# Fitting a nanobody to the ribosomal silencing factor RsfS

How can a binder cover exposed aromatic and aliphatic side chains while also satisfying the acidic groups and backbone atoms among them? This is the problem posed by a site on RsfS, a ribosomal silencing factor from Thermotogota. The binder is a 124-residue nanobody with three variable loops, CDR1, CDR2 and CDR3. All structures here are computed, and every effect on binding is a prediction that no experiment has checked.

Target sequence: MDGNIREIVKILYDKEAADIVLLDVSEVSNLTSYFVIATANSDPHMEALRDGILDFLEKHNVPVIYYDKGKGYDWMVIDCGYFIVHIFSNRGREFYALEDLWLNAKRYDVEEIISL

Starting nanobody: DVQLVESGGGLVQPGGSLRLSCAYSGSIDSFLPMDWYRQAPGKERELVAGILYGGGGGADSTNYADSVKGRFTISRDSAKNTVYLQMNSLKPEDTAVYYCNARLWHSGGLRRYWGQGTQVTVSS

The two are predicted to dock like this:
């Protein structure tokens, strides 16, 4: 398990994101290797999750290819190349159902990723 | 280069209909939701309707905000790379700038693109 992904999952957990899932898509995608997926309970919460992760990435010199700036989204992305962080609102999580589109990916829950 | 081009907005009476179009250029990948958002003055932007193309072999799906279910229909014409929003039984509260939004693989990343927006005004 990559150390950056483990720390990002811990940030999401510590900031009380819901339904945190890691998908290993490396055997089913040529474009990236991992999806880190989480749900925020409000617009301010979603922004706090995004900004907390961006701060970690900057401090640890992890390149960011693209991220959604601003607010008012049901689906925010932070794309770091070999992994992508997806932060959904409750509605966005249900609407897009991203993990259901990747049923053949290996799935990990937060307890498998970090020590609680 | 990726562009989203919206059309079909305008002024309409309550109970009327409009059809919005969003045409795009660029490569399509397994992650290509095409969404309509709207933003009324002083309000936050809200998701109105979306169509999610199958990713990783899944089927397309559509979904709607509760406030427009039964009145709005999203559809696509894949041959024309165009997504439509049919808006029926329009109400004054539907007045907003409507934005087409797409998430595409482009320039090495999973990027979000916005159209310029088209004004829909529902007024007597």
């Amino acid at each position: 398990m990559d150390g950056n992904i483990r720390e990002i999952v811990k940030i999401l957990y510590d900031k009380e994101a819901a339904d945190i899932v890691l998908l290993d898509v490396s055997e089913v995608s040529n474009l990236t290797s991992y999806f880190v997926i989480a749900t925020a309970n409000s617009d301010p919460h979603m922004e706090a999750l995004r900004d907390g992760i961006l701060d970690f990435l900057e401090k640890h010199n992890v390149p960011v290819i693209y991220y959604d700036k601003g607010k008012g989204y049901d689906w925010m992305v932070i794309d770091c190349g070999y992994f992508i962080v997806h932060i959904f609102s409750n509605r966005g999580r249900e609407f897009y159902a991203l993990e259901d589109l990747w049923l053949n990916a290996k799935r990990y829950d937060v307890e498998e990723i970090i020590s609680l | 280069d990726v562009q989203l081009v919206e059309s079909g907005g305008g002024l309409v009476q309550p109970g009327g209909s409009l059809r919005l179009s969003c045409a795009y250029s660029g490569s399509i990948d397994s992650f290509l939701p095409m969404d309509w958002y709207r933003q009324a003055p002083g309000k936050e932007r809200e998701l109105v309707a979306g169509i999610l193309y199958g990713g990783g072999g899944g089927a397309d799906s559509t979904n709607y905000a509760d406030s427009v279910k039964g009145r709005f229909t999203i559809s696509r014409d894949s041959a024309k790379n165009t997504v439509y929003l049919q808006m029926n039984s329009l109400k004054p509260e539907d007045t907003a700038v409507y934005y087409c939004n797409a998430r595409l693989w482009h320039s090495g990343g999973l990027r979000r693109y916005w159209g310029q927006g088209t004004q829909v005004t529902v007024s007597s």

Numbering runs sequentially along each chain, not by an antibody scheme. Mutations are always in the nanobody, and each design is made from and compared with the parent sequence, the best one so far.

## CDR2 and CDR3 side chains

What does A59W/R111M do?

Result: It underperforms the parent sequence in silico. In CDR2, A59 grazes target L101, while tryptophan finds no lasting partner. In CDR3, methionine rests on target Y66 as R111 does. The added bulk or the lost charge could be responsible, but the contacts do not say which.

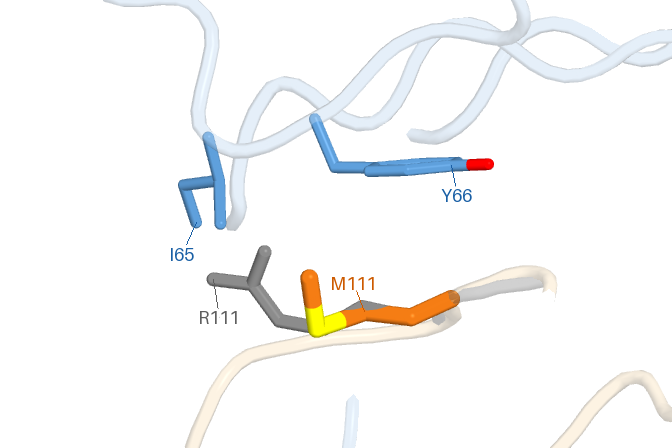
R111M beside target I65 and Y66, with the old side chain gray, the new one orange and target residues blue. These views use one predicted model apiece and draw its polar contacts as dashes; the discussion ignores those that don't recur across predictions.

How does R111P fare?

Result: In silico, this design underperforms. Arginine lies against target Y66, whereas proline hardly reaches the ring. Proline also restricts the backbone, so the cost may come from loop shape as well as lost packing.

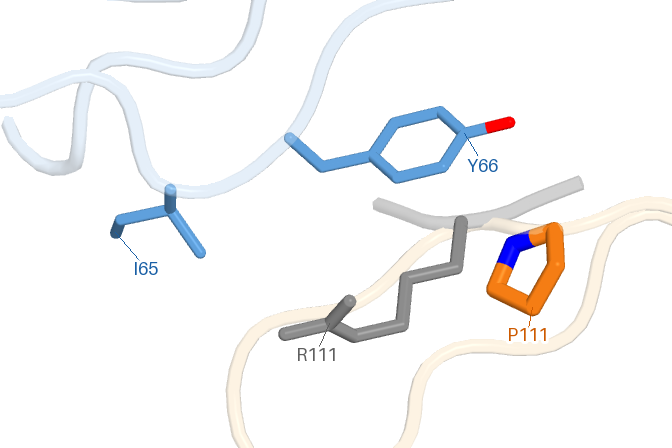
R111P with target I65 and Y66.

What follows from A59I?

Result: The design ties with the parent sequence in silico and is not kept. Isoleucine gives up alanine's faint touch on target L101 and gains nothing steady, suggesting that this CDR2 contact matters little.

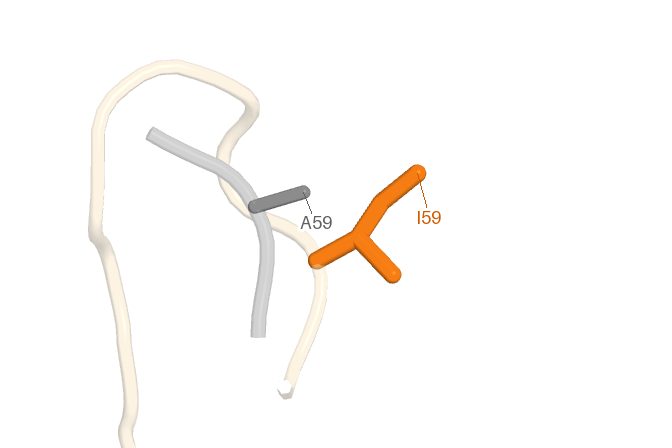
A59I, with the old binder laid onto the new pose.

What happens with R103D/L110F?

Result: The pair underperforms in silico. R103 in CDR3 forms a salt bridge to target D68, hydrogen-bonds to the backbone of target W75 and lies against target W75 and V77. Aspartate only brushes W75 and brings a like charge toward D68, a plausible penalty. F110 keeps the backbone hydrogen bond to target D79 but trades packing on target I84 for Y66, V77 and D79. Binder R111 loses target Y66, while binder W105 gains target W75 and H86. Either mutation could contribute to the decline.

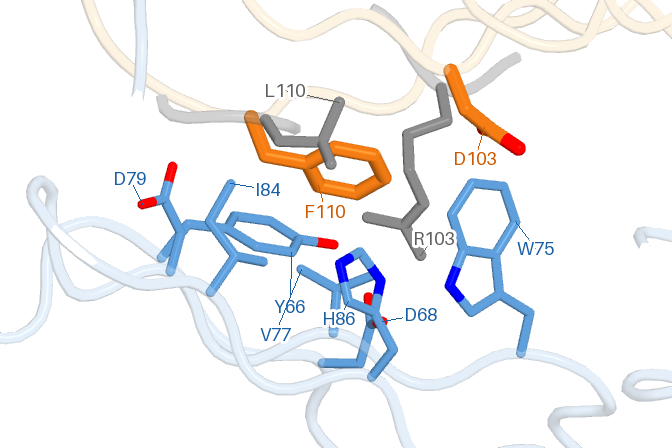
R103D/L110F among target Y66, D68, W75, V77, D79 and I84.

What is the effect of G109A?

Result: It outperforms the parent sequence in silico and is carried forward. Glycine at this CDR3 position scarcely meets target I65 and D79, while alanine settles against both and against target Y66. The added methyl probably fills a small gap, and it may also steady the loop.

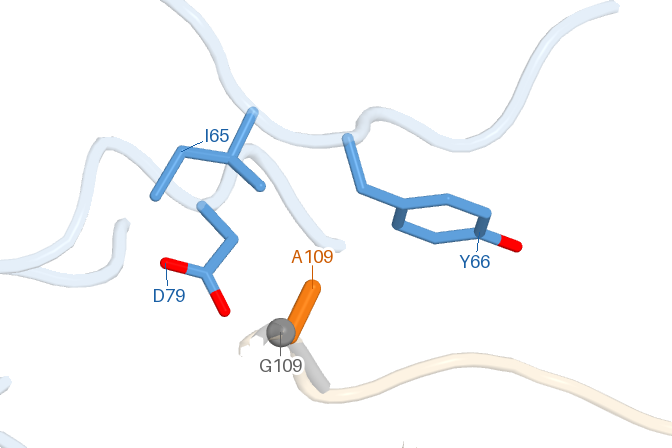
G109A beside target I65, Y66 and D79.

How does G58A compare?

Result: Predicted performance is about unchanged, and glycine stays. Neither residue holds a target contact from this part of CDR2, so here an extra methyl seems to have nothing to fill.

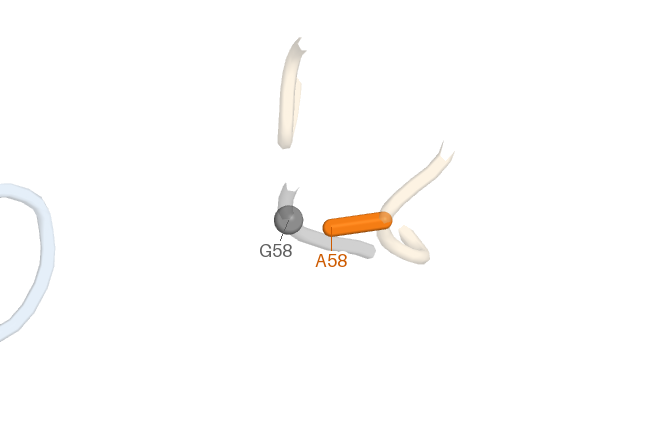
G58A, with the old binder superimposed on the new pose.

## Around target Y66, W75 and W102

What does R103A/W105L do?

Result: The design underperforms by a wide margin in silico. In the parent sequence, R103 engages target D68, W75 and V77, and W105 covers target L31, T32 and I84. With both side chains shortened, the nanobody cannot be placed reliably. Removing a polar anchor and a broad hydrophobic surface together is the likely cause.

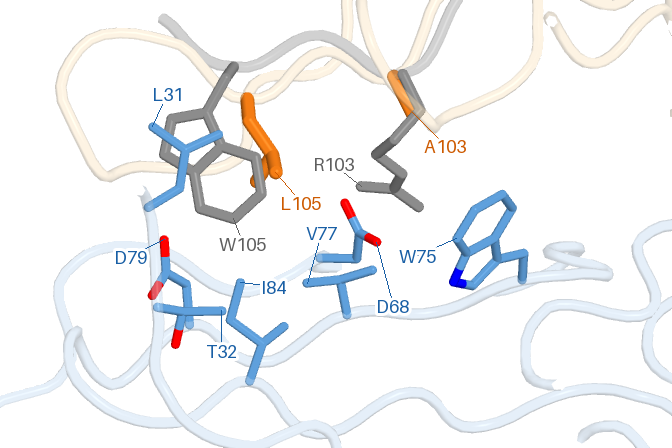
R103A/W105L with target L31, T32, D68, W75, V77 and I84.

What comes of F31Y/R112V?

Result: In silico, it underperforms heavily. F31 in CDR1 nestles against target W75, L98 and W102, but tyrosine makes no stable contact. R112 in CDR3 pairs with target D68, leans on target Y73 and makes backbone-involving hydrogen bonds with target Y66 and W75. Valine merely skims Y66 and D68. Binder L52 and W105 also lose packing, which suggests that the disturbance spreads across the interface.

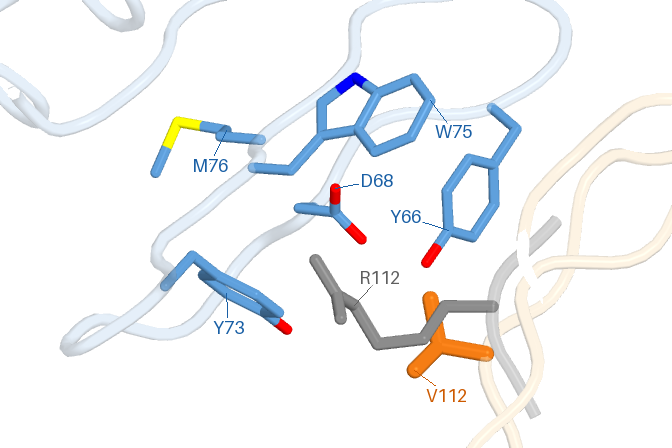
R112V near target Y66, D68, Y73 and W75.

How does G55A fare?

Result: It matches the parent sequence in silico and is not adopted. Alanine reaches target W102 from CDR2, where glycine has no steady partner. A new contact evidently need not bring a predicted gain.

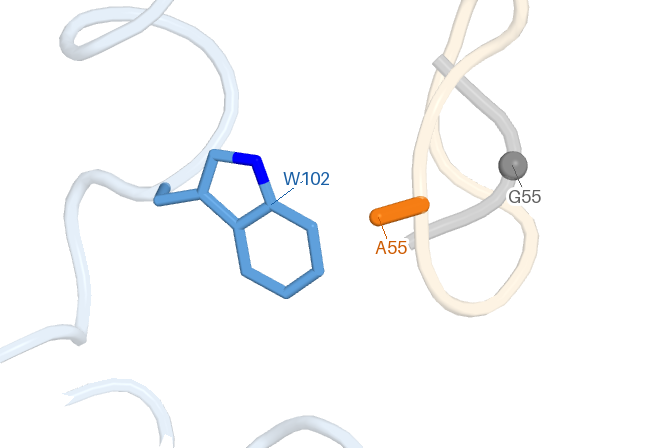
G55A next to target W102.

What happens with P33V/R103Q?

Result: The design comes out about level in silico, so the parent sequence stands. In CDR1, valine covers target W75 and Y96 as proline does. Q103 still touches target W75 but loses the backbone hydrogen bond, the salt bridge to target D68 and the packing on target V77. Binder W105 leaves target T32. New packing by binder L32 and L52 on target W75, and by binder L110 on target D79, may offset these losses.

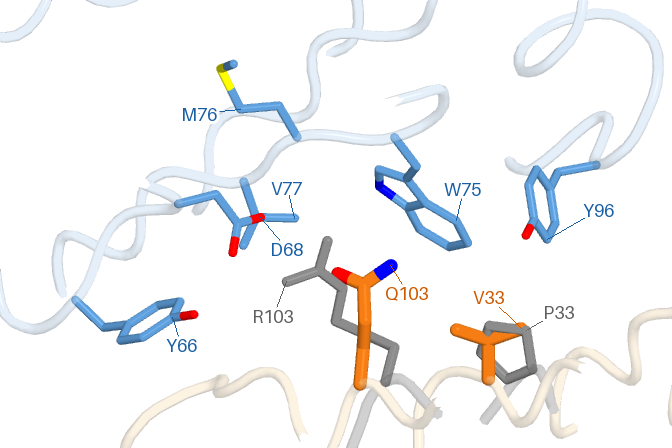
P33V/R103Q with target D68, W75, V77 and Y96.

What does R111P do alongside A109?

Result: It strongly underperforms the parent sequence in silico. Proline loses arginine's hold on target Y66, and binder W105 comes away from target T32 and I84. Losses that far along the loop suggest that proline distorts CDR3.

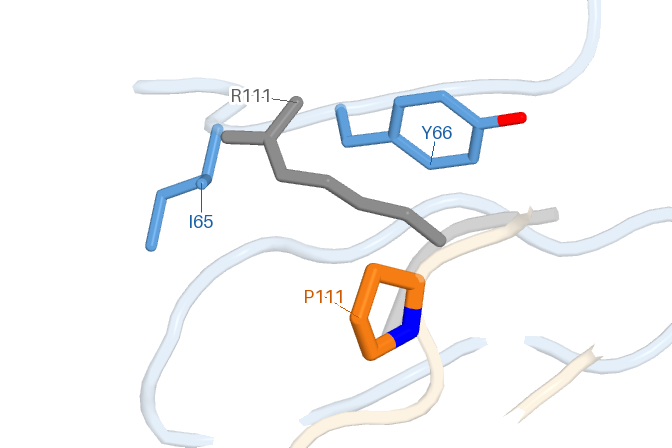
R111P beside target I65 and Y66.

## CDR1, CDR2 and the base of CDR3

What is the effect of Y53R?

Result: There is no clear change in silico, and tyrosine is retained. Neither side chain engages the target steadily from this CDR2 position, which may be why a new positive charge is tolerated.

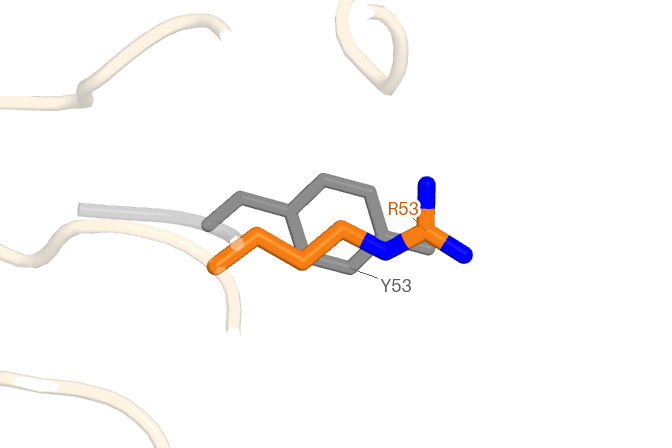
Y53R, with the old binder overlaid on the new pose.

How does F31V compare?

Result: It performs on a par with the parent sequence in silico and is not taken forward. Valine gives up the phenyl ring's packing against target W75, L98 and W102. The contacts do not explain why this costs so little, but F31 appears more dispensable than it looks.

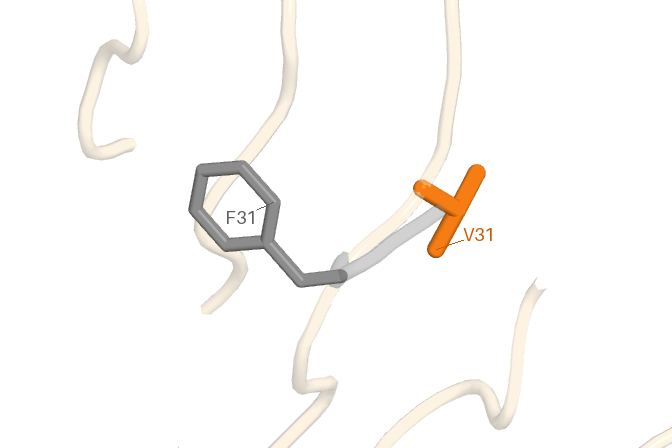
F31V, with the old binder laid onto the new pose.

What follows from G50Y/R103Y?

Result: This pair underperforms badly in silico. G50 in CDR2 hardly reaches target F95, while Y50 lies against target F95 and Y96 and hydrogen-bonds to the latter's backbone. Y103 stays on target W75 and V77, but it replaces the salt bridge to target D68 with a hydrogen bond and loses the bond to the W75 backbone. Binder F31 and L32 gain contacts as L52 and W105 lose some. The two rings may force a poorer overall fit.

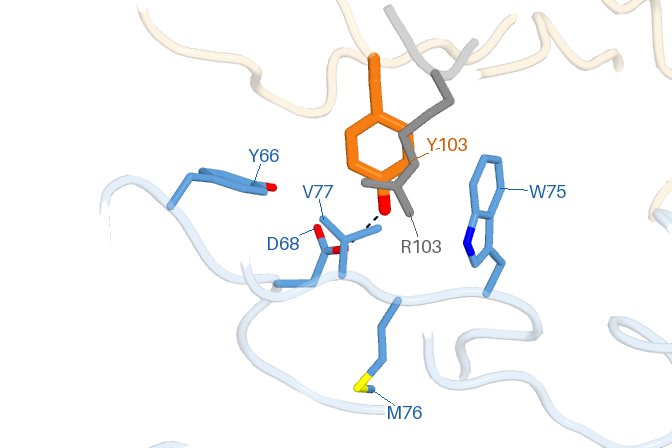
R103Y among target D68, W75 and V77.

What does R103K do?

Result: Lysine underperforms arginine in silico. It keeps the charge and the packing on target W75 and V77, yet makes neither the salt bridge to target D68 nor the bond to the W75 backbone. Binder L52 and S61 pick up target W75 and L101 respectively, and binder W105 loses target T32. Arginine's branched guanidinium group can probably span two partners in a way that lysine's single amine cannot.

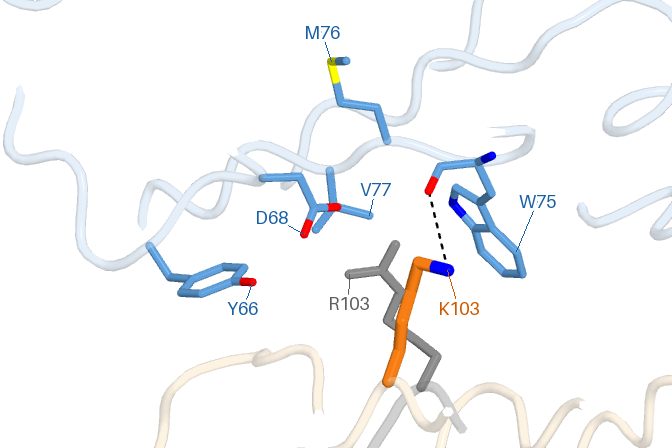
R103K with target D68, W75 and V77.

What comes of R103D/R111I?

Result: In silico, the design underperforms severely. No dependable binding arrangement emerges, so the new contacts are unknown. The two arginines serve target D68, W75, V77 and Y66 in the parent sequence. Repulsion between binder D103 and target D68 would fit both designs containing R103D, although neither isolates it.

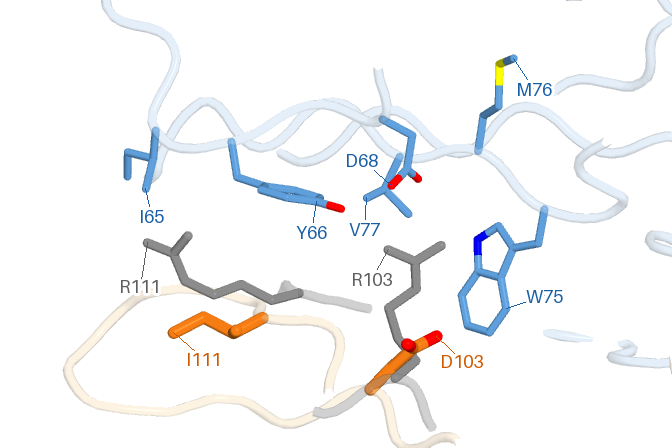
R103D/R111I near target Y66, D68, W75 and V77.

## The surface around target Y96

How does F31L/D35Y fare?

Result: It greatly underperforms in silico, and the nanobody's position becomes uncertain. In the parent sequence, F31 meets target W75, L98 and W102, while D35 in CDR1 touches and hydrogen-bonds to target Y96. Since F31V is tolerated, suspicion falls on the bulky tyrosine at 35, though it is not tested alone.

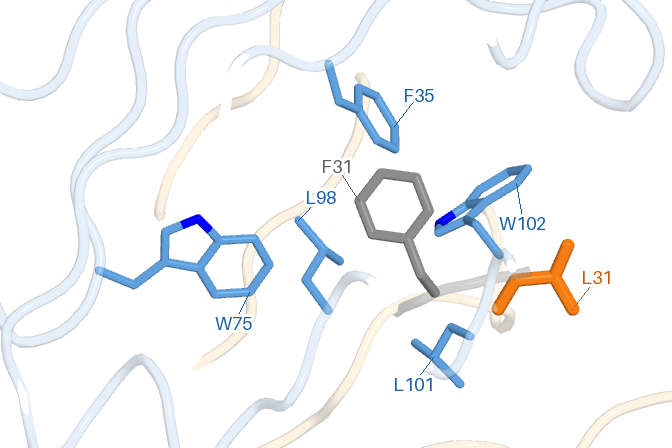
F31L laid onto the earlier design's pose, with target W75, L98 and W102.

What happens with P33A/H106R?

Result: The design outperforms by a wide margin in silico and becomes the parent sequence. A33 keeps proline's contact with target W75 but releases target Y96. Binder L32 now rests on target W75 and L98, and binder L52 also reaches W75. Meanwhile, binder W105 loses target T32, and binder R112 loses its salt bridge to target D68. Neither histidine nor arginine at 106 in CDR3 holds a target contact. Removing proline may let the leucines close around W75, but similar contacts appear with P33V/R103Q without a gain, and neither mutation can be credited alone.

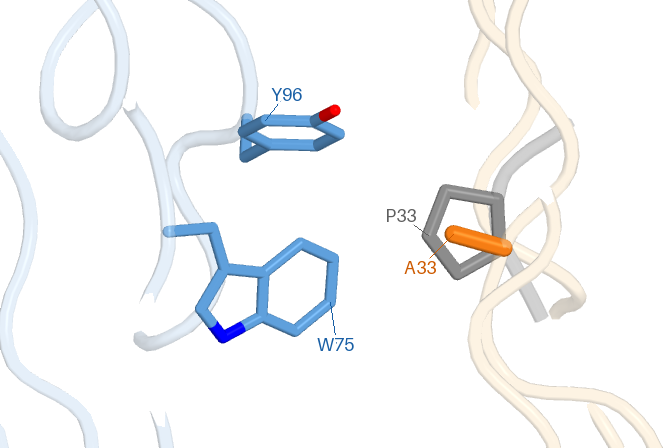
P33A beside target W75 and Y96.

What is the effect of L52M/Y53R?

Result: It underperforms sharply in silico. L52 sits against target W75, Y96 and L98, and methionine keeps only the first two. R53 loses tyrosine's light touch on target L101. The nanobody shifts, separating its L32, A33 and L110 from target L98, W75 and I84 respectively. Y53R alone is neutral in an earlier parent sequence, so losing leucine's branched shape is the likelier cause, though unproven.

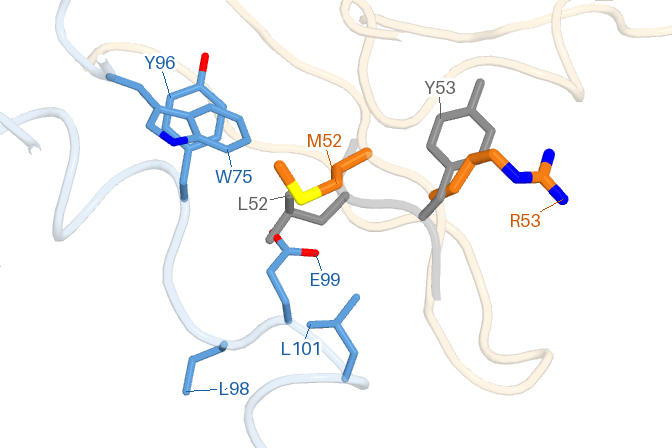
L52M/Y53R with target W75, Y96, L98 and L101.

## The whole interface

The best design carries P33A/H106R/G109A. It far outperforms the starting nanobody in silico, and its interface is predicted with confidence.

Final sequence: DVQLVESGGGLVQPGGSLRLSCAYSGSIDSFLAMDWYRQAPGKERELVAGILYGGGGGADSTNYADSVKGRFTISRDSAKNTVYLQMNSLKPEDTAVYYCNARLWRSGALRRYWGQGTQVTVSS

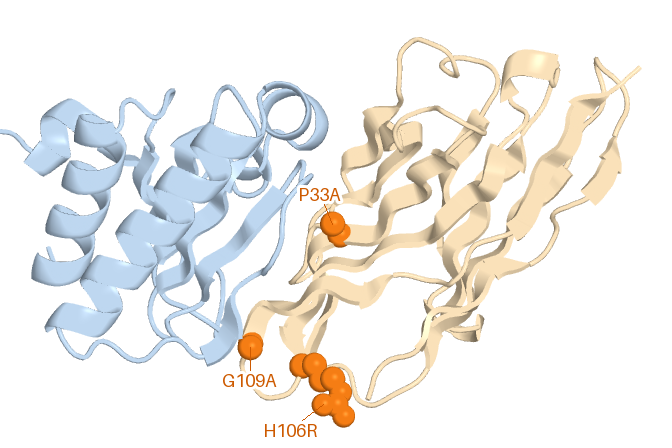
The final complex, with the target pale blue, the binder pale orange and the side chains of P33A/H106R/G109A as orange spheres.

The predictions favor a binder that surrounds target W75 with compact hydrophobic side chains, here L32, A33 and L52, and anchors CDR3 with polar bonds. R103 reaches target D68 and the W75 backbone, R112 bonds to target Y66 and W75, and the L110 backbone bonds to target D79. Nearby, alanine at 109 fits against target I65 and Y66, the long R111 side chain lies on Y66, and the W105 ring covers target L31, F35 and I84. On the helical side, the binder's small polar D35 and N63 hydrogen-bond to target Y96 and F95 respectively, while its L47 packs against both. A33 is favored together with R106, whose role remains unexplained.

The models disfavor proline at 111 and lysine at 103. They also disfavor paired mutations that put aspartate, alanine or tyrosine at 103, introduce large rings at 35 or 50, or replace L52, W105 or R112.